Swapping residues in an antibody against an ester cyclase

The target is an ester cyclase from Micromonosporaceae: MPAERNKDLVRRMTEAFNTGDLTVVDELLSADPDPGGGPGAPKTSTDLKRKITALRKAFPDLRYTVDRMAAEGETVAFRWTMTGTHLGPLLRHPPTGRAIEHAGTDLVTFGDGRIVEHYAADNFGDLLAKLGIEPVGSRAG

The starting antibody Fv, with heavy (H:) and light (L:) chains each numbered sequentially: VH: EVQLVESGGGLIQPGGSLRLSCAASGLTVSDYALSWVRQAPGKGLEWVSVILPFAKTNYADSVKGRFTISRDNSKNTLYLQMNSLRAEDTAVYYCARMPTENGSWGQGTLVTVSS VL: DIQMTQSPSSLSASVGDRVTITCQASQDISNLLNWYQQKPGKAPKLLIYDAKHLATGVPSRFSGSGSGTDFTFTISSLQPEDIATYYCQQIYPLPFTFGQGTRLEIK

The predicted pose of the binder on its target:
């Protein structure tokens, strides 16, 4: 069933955050930017691998949990929670030793087993604020 | 005001066991990385162990397999279980928030391992 | 494991002098280094975190600099209450390690 297959792909993609096994990223995403470039354009495989690697270094005990997931047609919506301890550098900021709990909701659309559209609603700026880190560009004075 | 108060130190024979406590107030032990650090008489500081908010732990090689760090969130208390004690474990033991941008250390508790 | 080497191991200076203590890491630790002050019979006190940032309530005569493997701690004008042993510590990756310490005395 396409819905169950697509849910399984989302589980595999999110498990890469927990394990560091990035092979699924190359299966789901292109290394080349989406020529359309619209607001739902997915990340490149290179950019997602870089993000996962940086998060796992900053939070060595990172735990990514899918809290709820629903599929309709080729689209999967899911809510997730990410926990960890800030023990490594994050975006050039030193570790603070603080616990984080960060949540978001994603909407992913598949075509032929690959991600063709990805919307994310999380507050990465709120995560940075919880750690005392100003967003990039806000320090340009 | 953050306070960390160590207790449970004392005199113990080699091979013995002892459990140290670090009672915290003004911080929630489950929200921070917390460490034990020791200092032998007349010597420098030596990091011993850390426990993370989500229960992952790490140890200095000198104590690995003999010491266990833990916490009780309901008591807001950090523990260090020390087994198979040796003379070289003689030190003042501190608990501390580490890493941190704000300093928070306890006063220390003395452990003496001697025949 | 990362080895932290402090220099000098002891130092004697006069009130008002500029005091400099160095710390070298055995590999690149970026800016991830703290400086502590410890007075006899007392717990260590955090002075400087992340190589250069003063901890809350620390006088401005204390400063830190450096990145990578070479770090410097400075007291711009030594005061009598600064008699202590000073330690550097790397704060990432685990395990954490301290320098061996620098004992500072007033002439």

All the structures and outcomes here are computed predictions about the interface, not measurements.

Trial 1. We begin with H:L52T in CDR-H2, where the leucine rests against D61, T85 and L87 (residues without a prefix are the target's). Our model estimates that the swap boosts binding, so it becomes the incumbent, our best design so far. Threonine keeps T85 and hydrogen-bonds to D61, though contacts with L87, P95 and the K57 backbone drop away across the interface. A hydroxyl probably suits that carboxylate better than a hydrocarbon does.

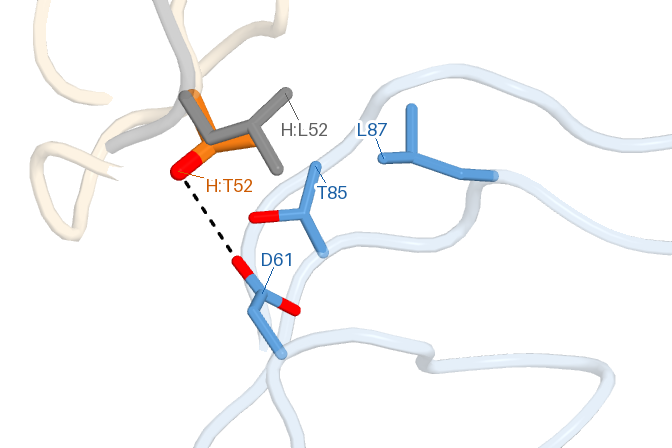
H:L52T beside D61, T85 and L87, with the old side chain gray, the new one orange and the target's residues blue. Each close-up shows one of several predicted models, with close polar atoms joined by dashes; some don't hold up in repeat predictions, and the text doesn't count them.

Trial 2. Let's talk about L:L32Y, at a CDR-L1 leucine touching P89 and P94. It is predicted to help binding, and we carry it forward. Tyrosine keeps both contacts, while L:Y92 picks up P95, and H:T52 and H:F54 settle against D61. Aromatic faces pair well with proline rings, which may explain the gain.

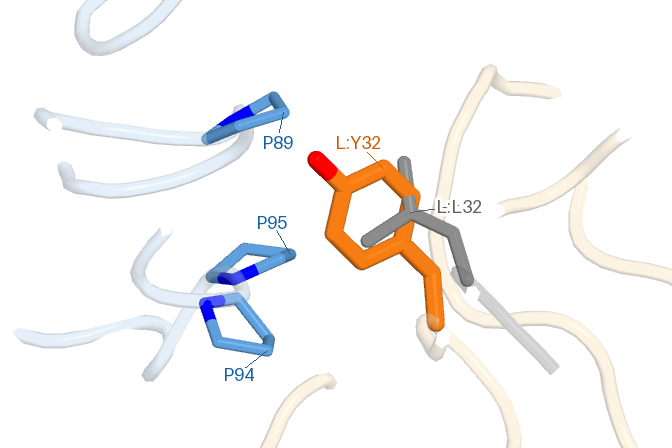
L:L32Y with P89, P94 and P95.

Trial 3. H:P99G replaces a CDR-H3 proline that nestles against L87, P95 and G97. The variant's predicted grip is far looser than before, and the model cannot place it with confidence. Glycine likely costs both a nonpolar contact surface and the stiffness that shapes the loop.

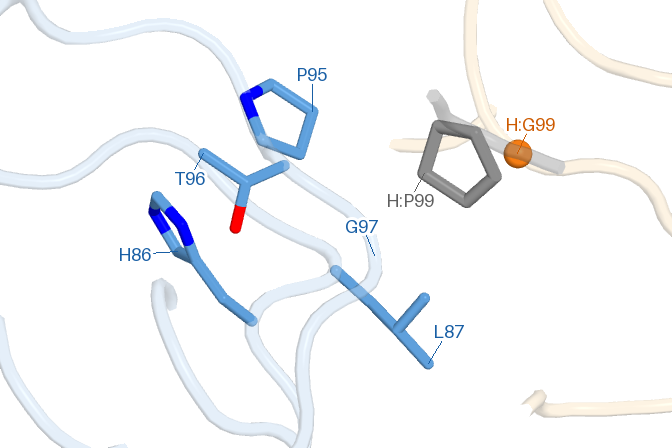
H:P99G with H86, L87, P95, T96 and G97.

Trial 4. L:Y32I changes the tyrosine lying on P89 and P94. This variant is predicted to be a much weaker binder than the incumbent, and no reliable pose emerges. Leucine was workable here, so being nonpolar seems insufficient; isoleucine's branch next to the backbone may fit poorly.

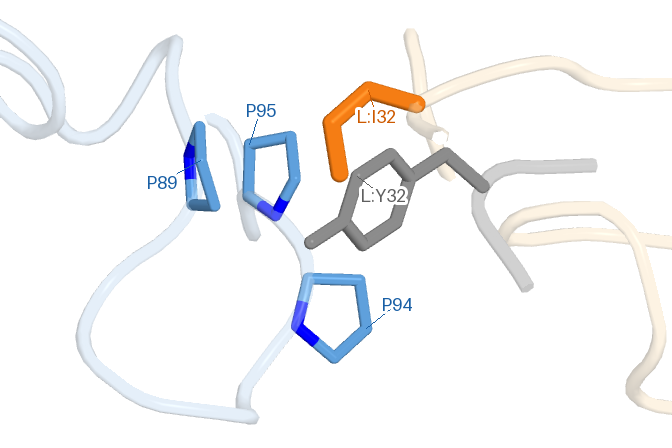
L:Y32I with P89, P94 and P95.

Trial 5. Now H:A33G in CDR-H1, where alanine touches G97 and shares a backbone hydrogen bond with it. Assessed computationally, the binder falls far short of the incumbent, and its position on the target is uncertain. Glycine could make the same bond, so the missing methyl or the added flexibility is the likely trouble.

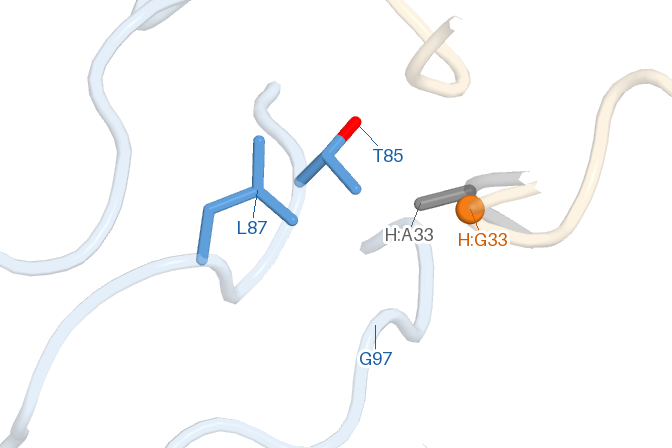
H:A33G, laid onto the earlier design's pose, with T85, L87 and G97.

Trial 6. H:T100S trims a CDR-H3 threonine that only grazes T96. With this swap, the modelled complex seems about as tightly bound, and the incumbent stays. Serine brushes T96 just as lightly, suggesting that the methyl contributes little.

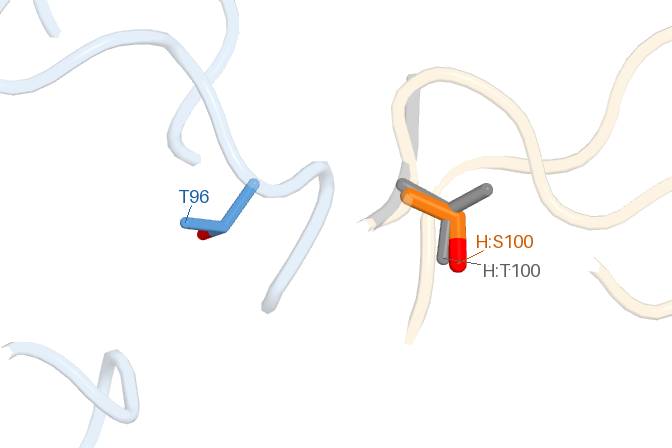
H:T100S near T96.

Trial 7. L:I91L alters a CDR-L3 isoleucine that presses on P95. Our model estimates that this sharply diminishes binding, and it offers no trustworthy pose. The two residues are isomers, so the site probably depends on where the side chain branches.

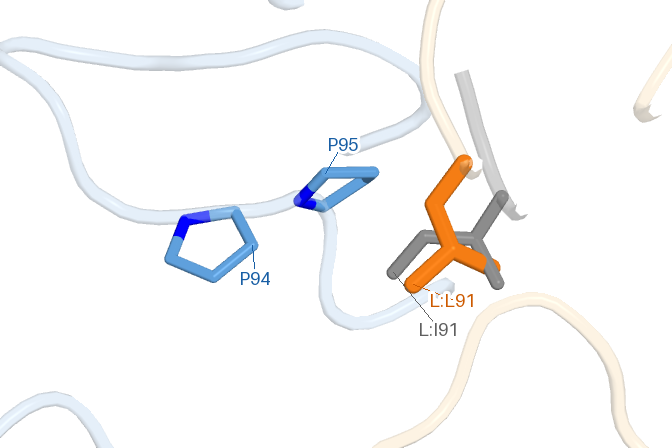
L:I91L with P94 and P95.

Trial 8. Let's talk about H:M98E, at a CDR-H3 methionine with no lasting hold on the target. It is predicted to hurt binding badly, leaving the arrangement of the complex in doubt. Target contacts don't explain this. Perhaps methionine supports the loop from within, where a charge would be costly.

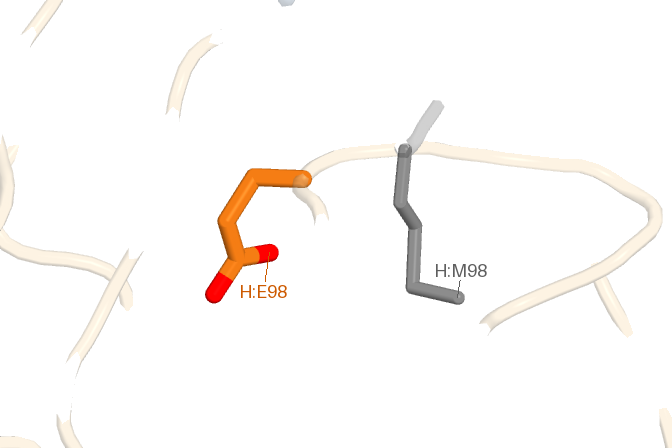
H:M98E, with no target residue close enough to draw.

Trial 9. L:S30D puts an acid in place of a CDR-L1 serine that makes no consistent target contact. The variant's computed grip is much looser than before. Yet the aspartate forms a salt bridge with R92, so the contacts leave the loss unexplained. A new charge pair does not guarantee a better design.

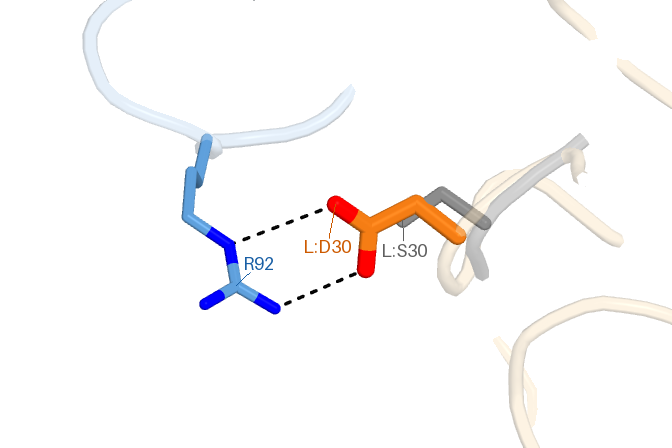
L:S30D with R92.

Trial 10. H:D31W changes a CDR-H1 aspartate whose backbone hydrogen-bonds to the backbone of A99. The variant is a weaker predicted binder than the incumbent. That bond survives, and the indole finds no new partner. Possibly we have traded a well-solvated charge for exposed nonpolar bulk.

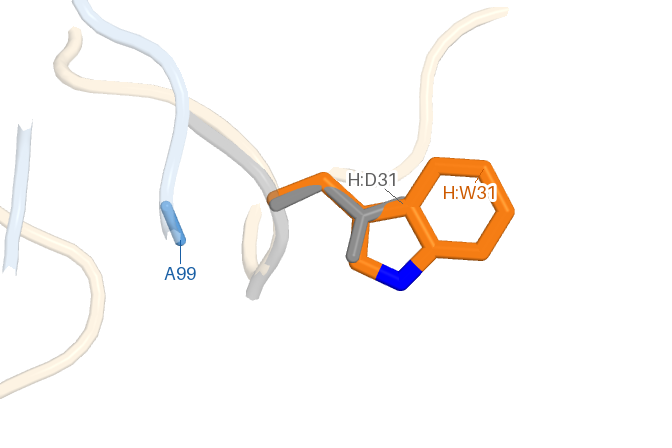
H:D31W with A99.

Trial 11. H:E101Q neutralizes the CDR-H3 glutamate that forms a salt bridge with R98. Assessed in the model, the binder greatly underperforms the incumbent and has no dependable pose. Glutamine is nearly the same size and shape, which points to the charge as what matters.

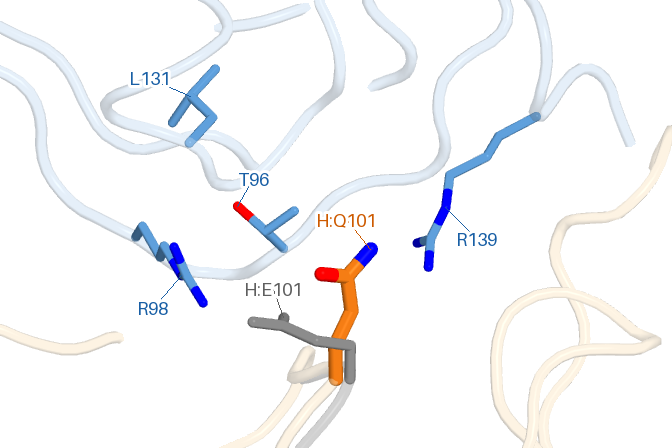
H:E101Q with T96, R98, L131 and R139.

Trial 12. L:D50Q neutralizes a CDR-L2 aspartate that touches P94 and, in the incumbent, pairs with R139. With this swap, the predicted complex seems about as tightly bound, so we keep aspartate. Glutamine retains P94 and loses the salt bridge, while H:E101 gains contact with T96. This charge pair appears dispensable, perhaps because R139 lies near the chain's end and may be mobile.

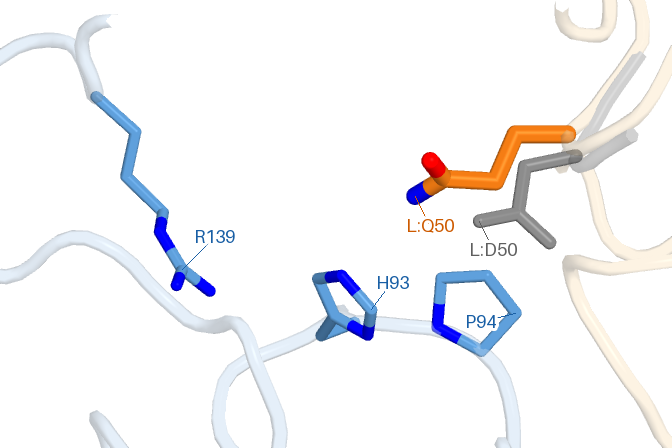
L:D50Q with H93, P94 and R139.

Trial 13. H:E101T puts a short, polar residue in place of the glutamate paired with R98. Our model estimates that binding is greatly diminished, and it cannot settle on a convincing complex. Threonine and glutamine differ in shape but both lack the charge, strengthening the case for that salt bridge.

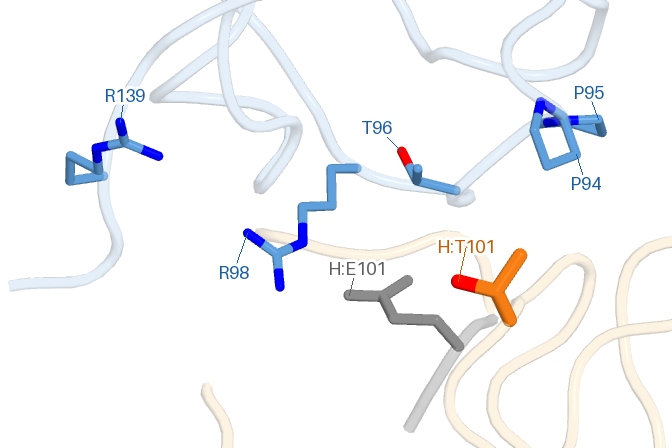
H:E101T with P94, P95, T96, R98 and R139.

Trial 14. Let's talk about H:P53A, at a CDR-H2 proline resting on T85 and A99. It is predicted to help binding and becomes the incumbent. Alanine keeps both contacts and adds a hydrogen bond from its backbone to T85, plausibly using the amide hydrogen that proline lacks. Nearby, H:A33 reaches L87, and H:K56 hydrogen-bonds to the P60 backbone.

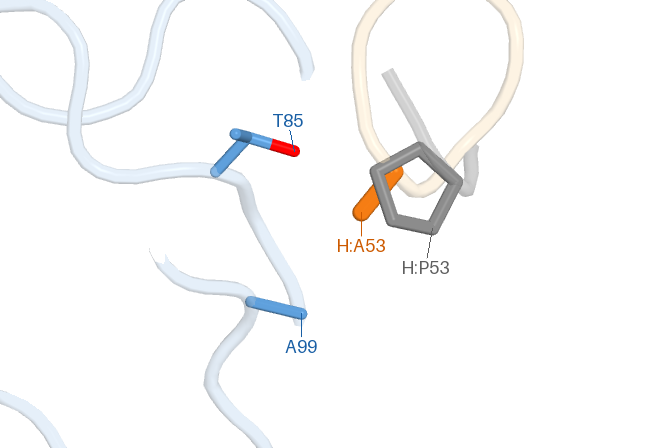
H:P53A with T85 and A99.

Trial 15. H:R97N replaces a CDR-H3 arginine whose positive charge sits close to that of R98. The variant's predicted grip is about as tight as before, and the incumbent stands. Asparagine makes no persistent target contact, while H:P99 gains a backbone hydrogen bond with G97. Any repulsion between the arginines seems to cost little, perhaps because H:E101 offsets it.

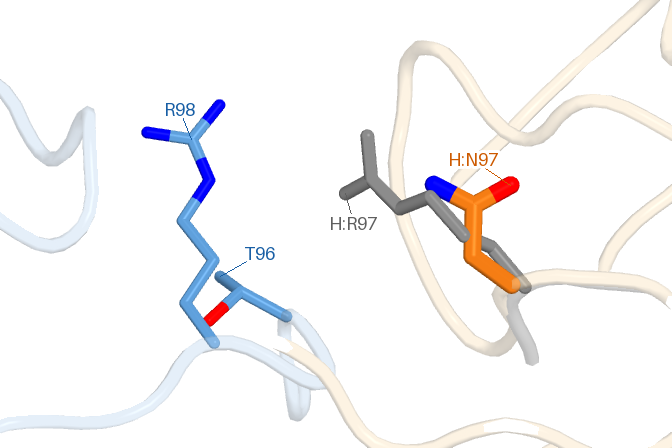
H:R97N with T96 and R98.

Trial 16. L:D50M changes the aspartate that, in the present incumbent, touches only P94. This variant is much the same as the incumbent in predicted binding, and we leave it behind. Methionine covers H93 and P94, H:E101 meets T96, and L:I91 reaches P94. However, H:A33 loses L87 and H:K56 loses its bond to P60, so gains and losses may cancel.

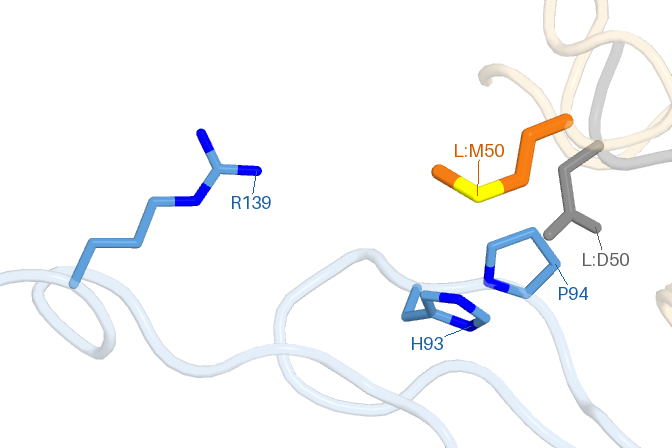
L:D50M with H93, P94 and R139.

The best design overall carries H:L52T, L:L32Y and H:P53A. It is predicted to bind far better than the start, with a confidently modelled interface.

Its sequence is: VH: EVQLVESGGGLIQPGGSLRLSCAASGLTVSDYALSWVRQAPGKGLEWVSVITAFAKTNYADSVKGRFTISRDNSKNTLYLQMNSLRAEDTAVYYCARMPTENGSWGQGTLVTVSS VL: DIQMTQSPSSLSASVGDRVTITCQASQDISNYLNWYQQKPGKAPKLLIYDAKHLATGVPSRFSGSGSGTDFTFTISSLQPEDIATYYCQQIYPLPFTFGQGTRLEIK

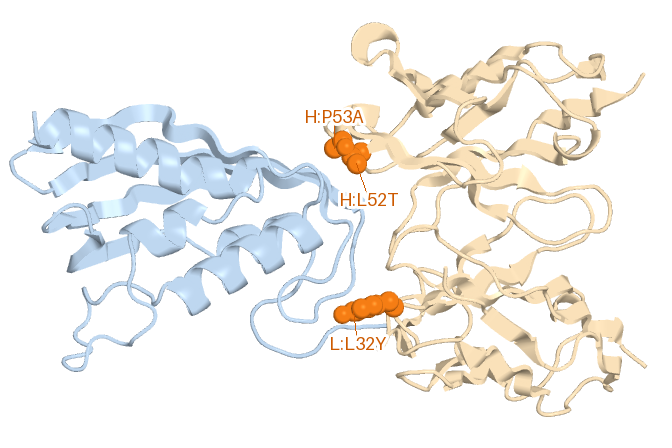
The whole final complex, with the target pale blue, the binder pale orange and the side chains that differ from the start as orange spheres.

So what does this target want? Along its proline-rich loop, from L87 to P95, the predictions favor nonpolar side chains of the right shape: tyrosine at L:32, isoleucine at L:91 and proline at H:99. L:Y92 also covers this loop, though it was never varied.

At the neighboring strands and D61, they favor small residues that can hydrogen-bond: threonine at H:52 for D61, and alanine at H:53, with its backbone available to T85. The untested H:F54 packs alongside. H:D31 and H:A33 add backbone bonds to A99 and G97, and R98 calls for the negative charge of H:E101.

The predictions leave some freedom at L:50, H:97 and H:100. They argue against glycine at H:33 or H:99, isoleucine at L:32, leucine at L:91, a neutral residue at H:101 and tryptophan at H:31. They also disfavor the acids tried at H:98 and L:30, even though the latter makes a salt bridge.